# Changing a minibinder against a putative zinc protease domain

An arginine on one of the target's strands meets the binder's second helix, pairing with its aspartates and hydrogen bonding to its backbone. It belongs to a strongly basic site on a putative ATP-dependent zinc protease domain-containing protein from Cytophagales.

Target sequence: MKLKLRKARTPKAKQVIGMTDLVDFPDLALSDVKAKIDTGAFTSALHCKEVRLVQSDDKPMLSFWLIDKTGVASRQFYSDQFSQRMIRNSFGVAELRYVIKTRIILFGRVIRAEFTLADRERLKNPVLLGRKLLRNRFIVDVSQKNLSYKAKTTQKLHHQQNGSVDTQQPD

Starting binder, 70 residues long: NNLSEEEKAEILFEFLKEQKEFYIENKDPSLRIKFDDILIDILVKEYGVDKDIVEEEFEDLVTEIHKAEQ

In silico complex, binder last:
């Protein structure tokens, strides 16, 4: 850490994000999951199955199943770090949902955010990114999509062709 | 809260140092998230540091550490 962290900071420019993207969940072993940028929702949502509160040894655990990007295989997860929140569904009806906090990767940034757990099997996008996550980070351009994914794949290609380009001084 | 902006910046710097030291010693993502939430809550509620600034600084450090661990 350098002394520059003690100076007044200029606010960061907000990153432009499109109406949809692909998101990584490194702690949940999910990559390139389809996500809708949902300015109509406050809290983000993650598709899962079989959300249950189970007793494990000396404390309750949350059990849930996540579906990989192929839509075929599923993996069971357990968490002792969860909460419950009243969430309005698309019909305006309040529902009680479990909430986990986990990391996502967008535009090379690691964002720690809350996700309500819900069965979204019949919905187009397994992930919704809500206003709590979007606030102070993104400006939404509904004419665009996959901006983070395009940047990720461009950066990966650039790294493979020239492994030290970002560290080389320009001539 | 009676702290100057300079004092708030100094306290924030010390908390970011603690965040980094905890990450070096602990690789468990769940513990990392919990520790960050504790530190952020103290900075905002007890020291009056601006929540948006705290979250941005913590997020920047988490991103740096993630890249270094790749």
């Amino acid at each position: 850490m350098k002394l520059k962290l003690r100076k007044a900071r200029t606010p960061k420019a907000k990153q432009v994000i499109g109406m949809t993207d692909l998101v990584d969940f490194p702690d949940l072993a999910l990559s390139d999951v389809k996500a809708k940028i949902d300015t109509g929702a406050f809290t983000s949502a993650l598709h899962c199955k079989e959300v249950r509160l189970v007793q494990s040894d000396d404390k309750p655990m949350l059990s849930f199943w996540l579906i990989d990007k192929t839509g075929v295989a599923s993996r069971q997860f357990y968490s002792d770090q969860f909460s419950q929140r009243m969430i309005r569904n698309s019909f305006g009806v309040a529902e009680l949902r479990y909430v986990i906090k986990t990391r996502i990767i967008l535009f090379g940034r690691v964002i720690r955010a809350e996700f309500t757990l819900a069965d979204r099997e019949r919905l187009k996008n397994p992930v919704l990114l809500g206003r709590k996550l979007l606030r102070n980070r993104f400006i939404v351009d509904v004419s665009q999509k996959n901006l983070s994914y395009k940047a990720k794949t461009t950066q990966k290609l650039h790294h493979q062709q020239n492994g030290s380009v970002d560290t080389q001084q320009p001539d | 809260n009676n702290l100057s902006e300079e004092e708030k910046a100094e306290i924030l710097f010390e908390f970011l140092k603690e965040q980094k030291e905890f990450y070096i010693e602990n690789k468990d993502p769940s513990l990392r998230i919990k520790f960050d939430d504790i530190l952020i809550d103290i900075l905002v509620k007890e020291y009056g540091v601006d929540k948006d600034i705290v979250e941005e600084e913590f997020e920047d450090l988490v991103t740096e550490i993630h890249k270094a661990e790749q």

All structures here, and the effect of every change, come from computational prediction rather than measurement.

That arginine is target R112, and its partners are binder I33, D36 and D37. Binder helix 3 presents acidic side chains to the target's basic loops and rests V62, T63 and H66 near target V110. Helix 1 makes little contact.

## Step 1: I33L, K34Y, E59Q

If the binder takes on I33L, K34Y and E59Q, its engagement will likely be severely impaired. The variant cannot be placed reliably. Beforehand, binder I33 lies against target K101 and T102, K34 meets Q81, and E59 pairs with R109 and R137. Neutralizing E59 is a plausible cost, though the changes cannot be separated. The starting design stays.

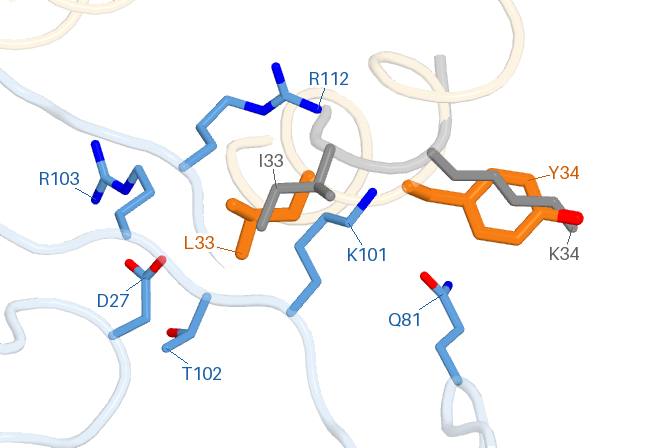
K34Y and I33L overlaid on the earlier pose near target Q81, K101 and T102, with old side chains gray, new ones orange and target residues blue. Only one of the repeated predictions is pictured each time, with dashes for its possible hydrogen bonds; only those that persist from model to model count as bonds in the text.

## Step 2: P29A, I33V, D36L

Predicted affinity for the P29A, I33V, D36L variant drops sharply, and it is set aside. On helix 2, A29 still touches target D27, and V33 meets K101 and R112. Binder L36 rests against R112 but cannot form aspartate's salt bridge, which may explain part of the loss. Hydrogen bonds to target Q81 and N136 also disappear.

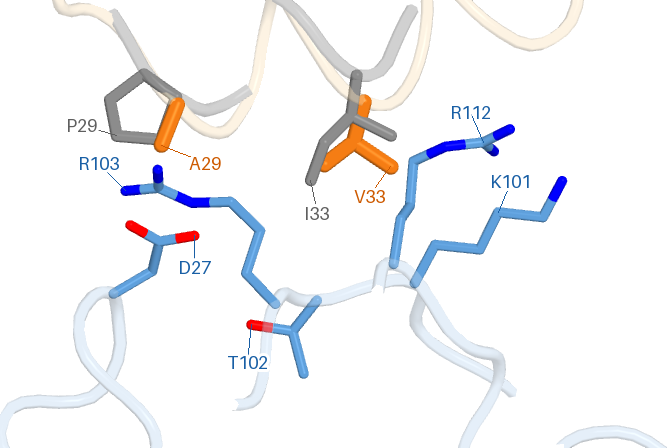
I33V and P29A near target D27, K101 and R112.

## Step 3: D37L, D52G, E56M

With D37L, D52G and E56M, the binder is expected to bind far less tightly, so none is kept. No dependable bound arrangement emerges. Each change removes a charge partner: binder D37 for target K101 and R112, D52 for R135, and E56 for R9. So basic a surface probably needs some of these acids.

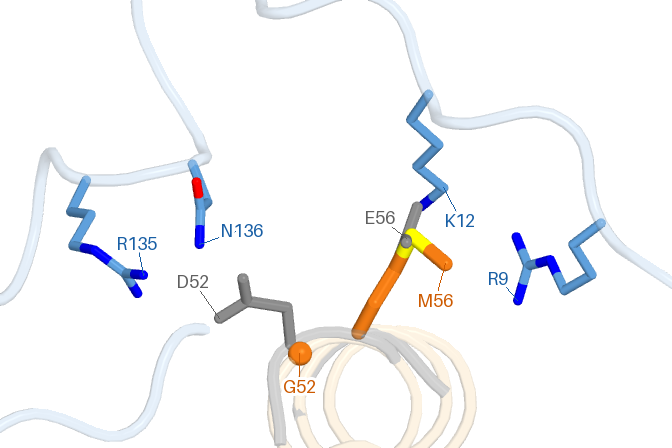
E56M and D52G overlaid on the earlier pose near target R9, K12, R135 and N136.

## Step 4: E6N, I40Q, T63V

If E6N, I40Q and T63V are tested together, they should come out far behind the best design so far. Binder positions 6 and 40 make little contact in either form. Valine lacks threonine's hydroxyl, and position 63 trades a hydrogen bond to the target's V110 backbone for contact with I105. The binder shifts, bringing Y23 and D36 to target R103, apparently without compensating.

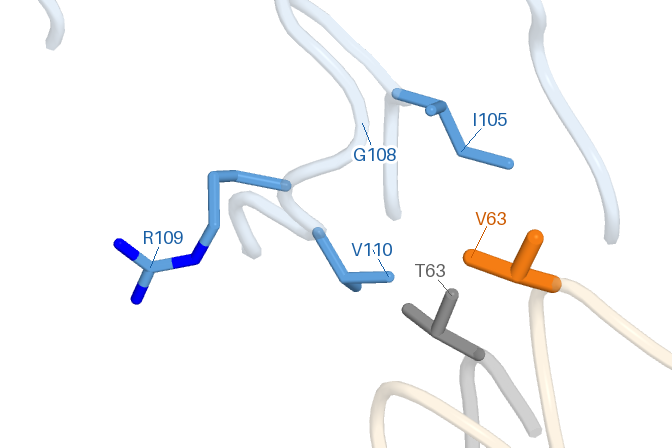
T63V near target I105, R109 and V110.

## Step 5: F13M, K34N, K67R

Within the binder, F13M, K34N and K67R decrease predicted affinity and are dropped. As the binder shifts, position 13 moves from target M1 to K4, and the shorter N34 only grazes Q81. Binder R67 gains a hydrogen bond to the target's G108 backbone, which seems insufficient to offset the rest.

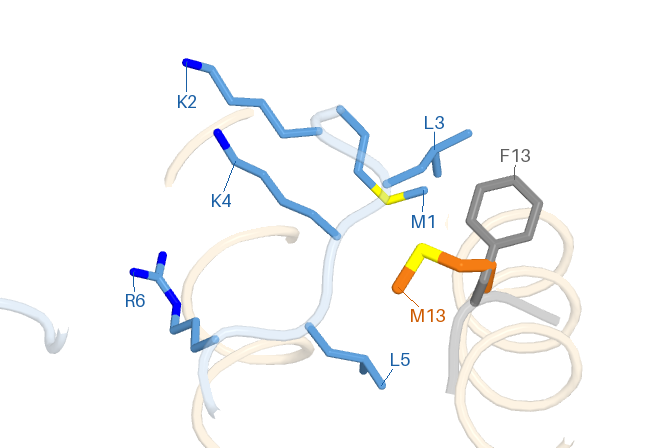
F13M beside target M1 through R6.

## Step 6: E6S, D52W, E57Q

Following E6S, D52W and E57Q, the binder is predicted to hold the target much less tightly. Binder position 6 still has no steady partner. W52 loses the salt bridge to target R135 and merely brushes N136, while Q57 gives up the bridge to R9. Lost charge pairing is again a likely cause, and the starting design stands.

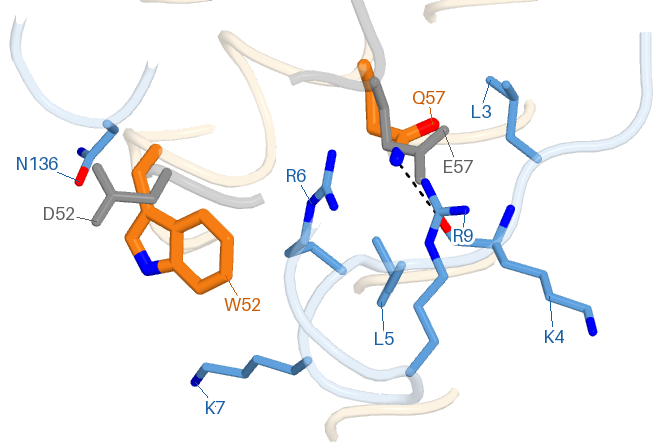
E57Q and D52W near target R6, R9 and N136.

## Step 7: D36F, E57I

If the binder adopts D36F and E57I, its engagement will likely be impaired. Both find contacts, F36 with target R112 and I57 with target L5. These apparently do not repay the lost salt bridges to R112 and R9 and hydrogen bonds to Q81 and N136. Neither change is kept.

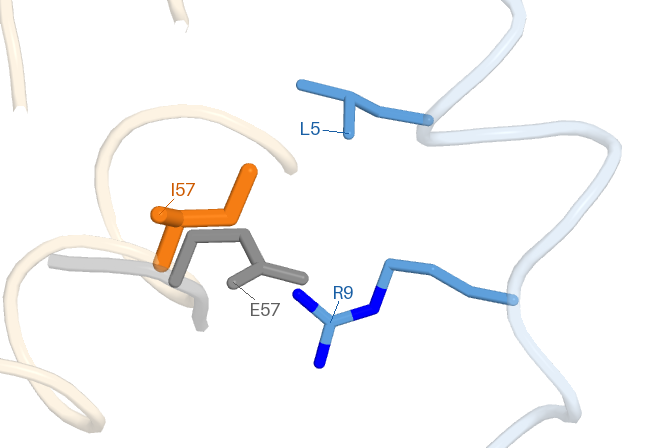
E57I near target L5 and R9.

## Step 8: E57L, E59K

Predicted affinity for the E57L, E59K variant falls steeply, and it is discarded. Its placement is uncertain. Leucine cannot pair with target R9, and lysine puts a positive charge where binder E59 meets target R109 and R137, plausibly turning attraction into repulsion.

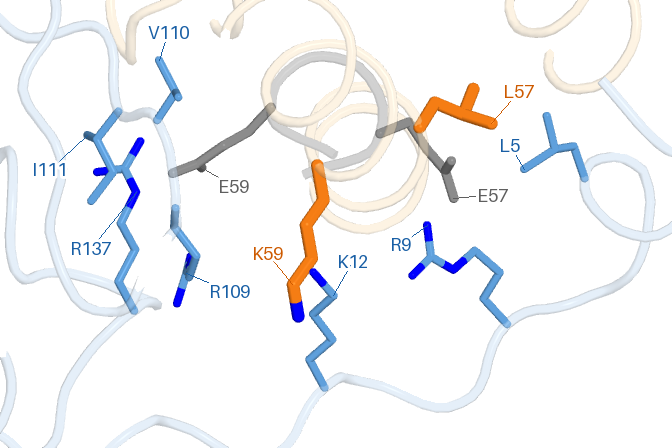
E59K and E57L overlaid on the earlier pose near target R9, R109 and R137.

## Step 9: I33Y, E56D, H66F

With I33Y, E56D and H66F, binding is expected to be far weaker, so the starting design remains. The new contacts are too uncertain to explain why. Tyrosine adds bulk beside target K101 and T102, aspartate shortens the reach toward R9, and phenylalanine removes a polar ring beside I105 and V110.

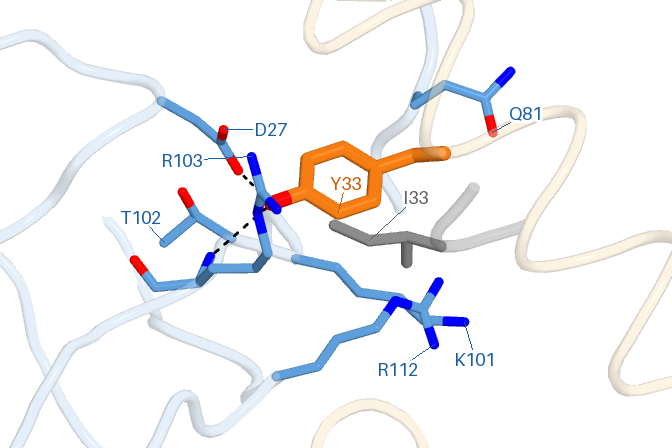
I33Y near target K101, T102, R103 and R112.

## Step 10: E6Q, L16V, H66Q

If E6Q, L16V and H66Q are tested, they should trail the best design so far by a wide margin. No reliable complex results. Of the original residues, only binder H66 has steady target contacts, with I105 and V110. Losing its ring may matter, as may valine's poorer fit to a helix at position 16.

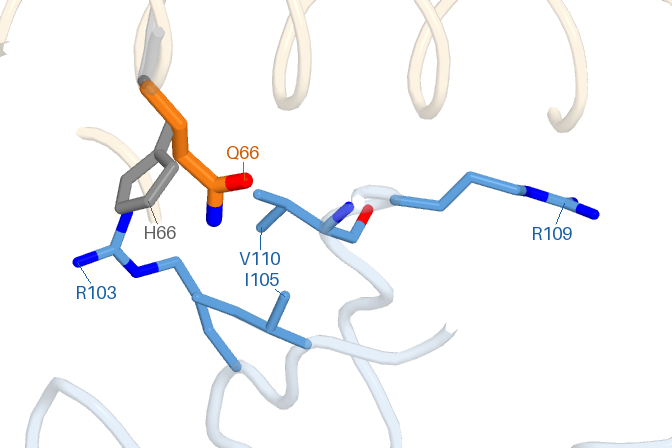
H66Q overlaid on the earlier pose near target I105 and V110.

## Step 11: D52E, E56Y, T63L

Together, D52E, E56Y and T63L greatly decrease the binder's computed affinity and are rejected. The binder has no clear seat on the target. Position 52 keeps its charge, but Y56 cannot form a salt bridge with target R9, and L63 has no hydroxyl to offer the target's V110 backbone. Either loss could contribute.

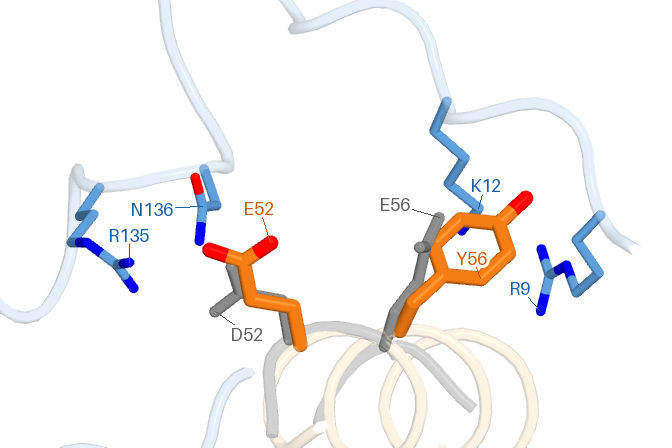
E56Y and D52E overlaid on the earlier pose near target R9, K12, R135 and N136.

## Step 12: I33L, H66Y

Following I33L and H66Y, the binder is predicted to bind more tightly, and both changes are carried forward. Position 33 moves from target K101 and T102 to lie against R103 and R112. Binder Y66 keeps contact with target V110, reaches P26 and R103, and hydrogen bonds to D27, as suits a longer ring tipped with a hydroxyl.

Target R103 also gains a hydrogen bond from binder Y23, a salt bridge from D36 and contact with V62, and no longer sits close to the like-charged binder R32. This enclosure of R103 probably underlies the gain, though neither change is tested alone.

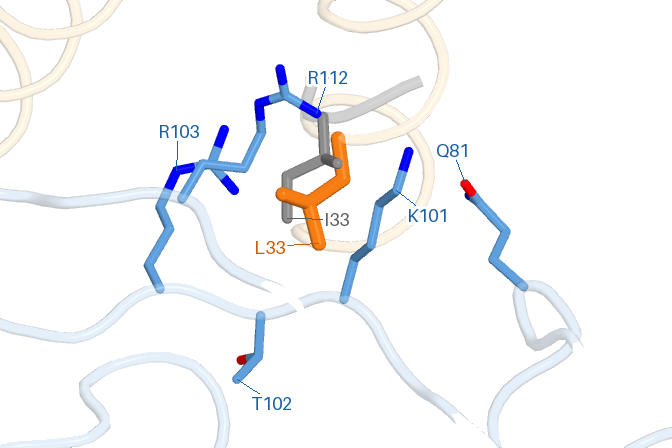
I33L near target K101, R103 and R112.

## Step 13: A9P, L31Y, L33V

If this binder takes on A9P, L31Y and L33V, its engagement will likely be badly impaired, so they are dropped. The shorter V33 leaves target R103 and R112 for K101 and T102, and binder Y31 has no steady partner. The binder shifts, and helix 1 loses its Y23 bond to R103 and its F13 and L16 contacts with target L3. Proline may distort that helix.

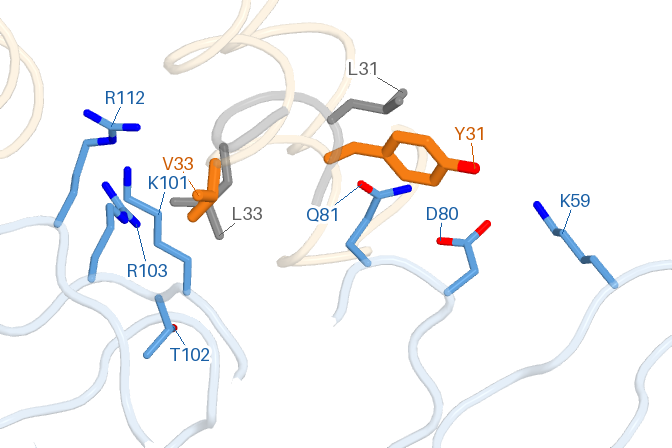
L33V and L31Y near target Q81, K101, T102 and R103.

## Step 14: L33S, E59Q

Predicted affinity for the L33S, E59Q variant goes far down, and it is not kept. Its bound position is unresolved. Serine removes the nonpolar bulk against target R103 and R112, while glutamine removes the charge facing R109 and R137. Every variant lacking E59 has fared very poorly, though always with other changes present.

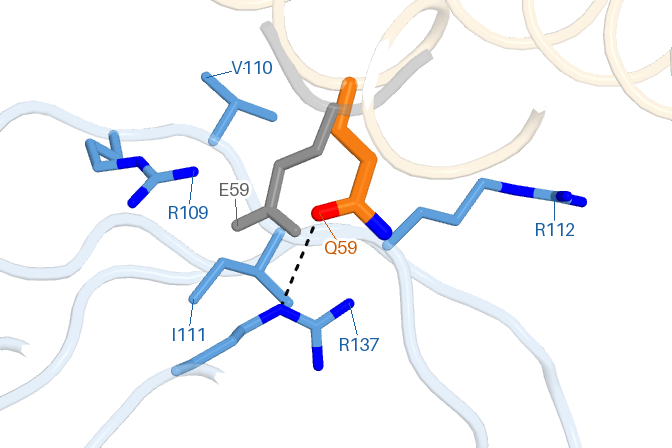
E59Q near target R109, I111 and R137.

## Step 15: E18M, Q19M, Y47F

With E18M, Q19M and Y47F, the binder is expected to bind more tightly, and this becomes the best design so far. Positions 18 and 19 on helix 1 and 47 on helix 2 have no steady target contact before or after, so the contacts do not explain the gain.

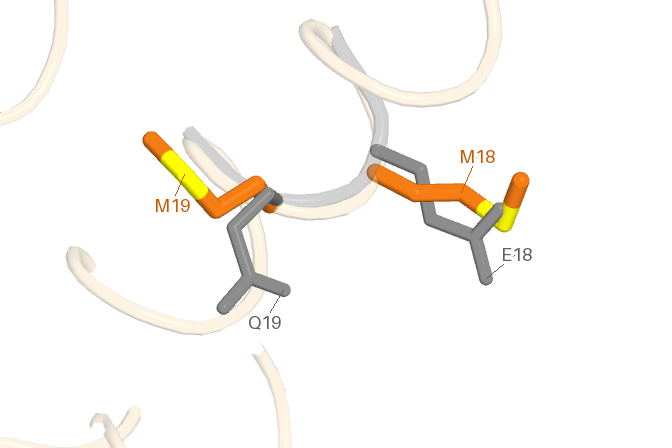
E18M and Q19M, with no target residue close enough to draw.

## Step 16: A9E, Y23H

If A9E and Y23H are tested, they should come out behind the best design so far. Binder A9 rests against target L5, whereas E9 only skims R6. The shorter H23 loses tyrosine's hydrogen bond to target R103. Binder L33 and D36 also release R103, and Y66 loses its bond to D27, suggesting that these contacts support one another.

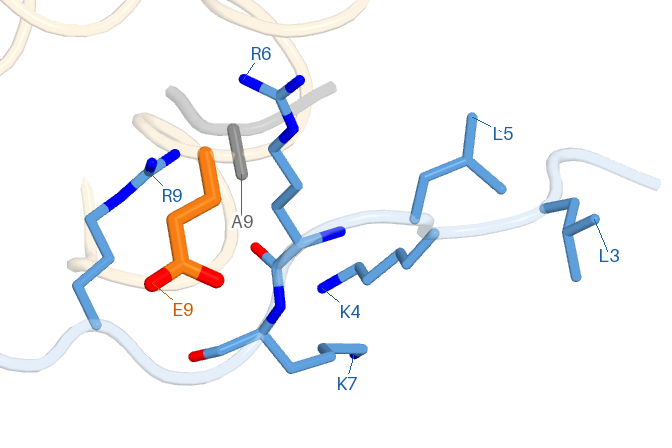
A9E near target L5 and R6.

## Step 17: I24S, L33I, Y66H

Within the binder, I24S, L33I and Y66H decrease modelled affinity and are not retained. Position 24 has no steady target contact either way. The reversions return I33 to target K101 and T102, and H66 to I105 and V110. Binder Y23 lets go of R103, and D36 returns to R112, supporting the reading of step 12.

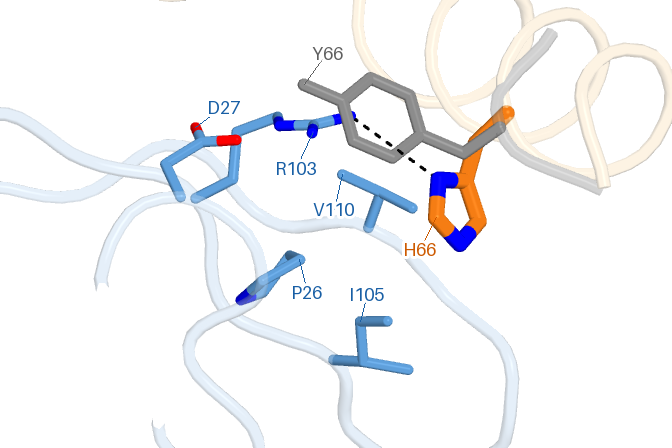
Y66H near target P26, D27, R103, I105 and V110.

## Step 18: P29L, L33F

Following P29L and L33F, the binder is predicted to bind less tightly, and neither is kept. Binder L29 exchanges contact with target D27 for a backbone hydrogen bond to R103, while F33 spreads across K101, T102, R103 and R112. However, binder Y23 and D36 lose R103, and Y66 leaves target P26. The added bulk may disturb a better arrangement.

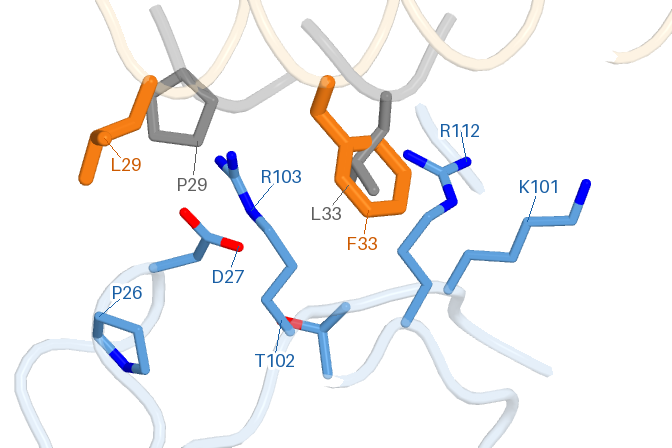
L33F and P29L near target D27, K101, R103 and R112.

## The resulting design

The best design overall carries E18M, Q19M, I33L, Y47F and H66Y. It is predicted to bind far better than the start, with a confidently modelled interface.

Final sequence: NNLSEEEKAEILFEFLKMMKEFYIENKDPSLRLKFDDILIDILVKEFGVDKDIVEEEFEDLVTEIYKAEQ

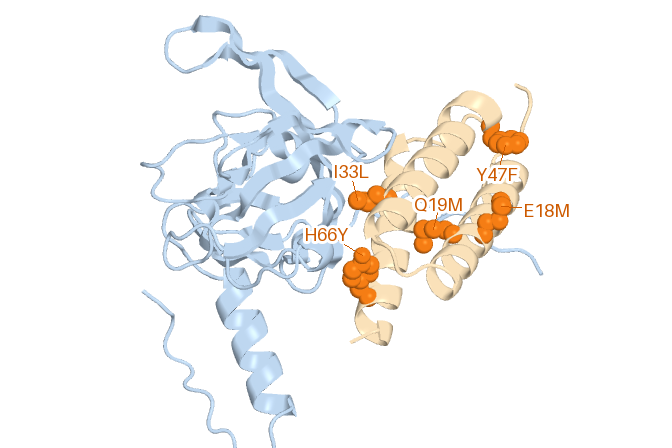
The whole final complex, with the target pale blue, the binder pale orange and side chains that differ from the start as orange spheres.

## What this target wants

The predictions favor acidic binder side chains facing the target's basic ones: D36 at R103, D37 at K101 and R112, E59 at R109 and R137, and E56, E57 and D60 along the loop bearing R6 and K12. Because changes always come in groups, each single-position preference is an inference.

They also favor surrounding target R103 with leucine at binder position 33, valine at 62 and hydrogen-bonding tyrosines at 23 and 66. Reaching R103 is not sufficient by itself, as step 4 suggests, and binder T63 appears worth keeping for its bond to the target's V110 backbone. On helix 1, nonpolar A9, L12 and F13 cover target L3 and L5.

The predictions disfavor replacing interface acids with neutral or positive residues, placing small or aromatic side chains at position 33, and introducing proline into helix 1. Extra nonpolar contact seems a poor trade when it costs a salt bridge or hydrogen bond.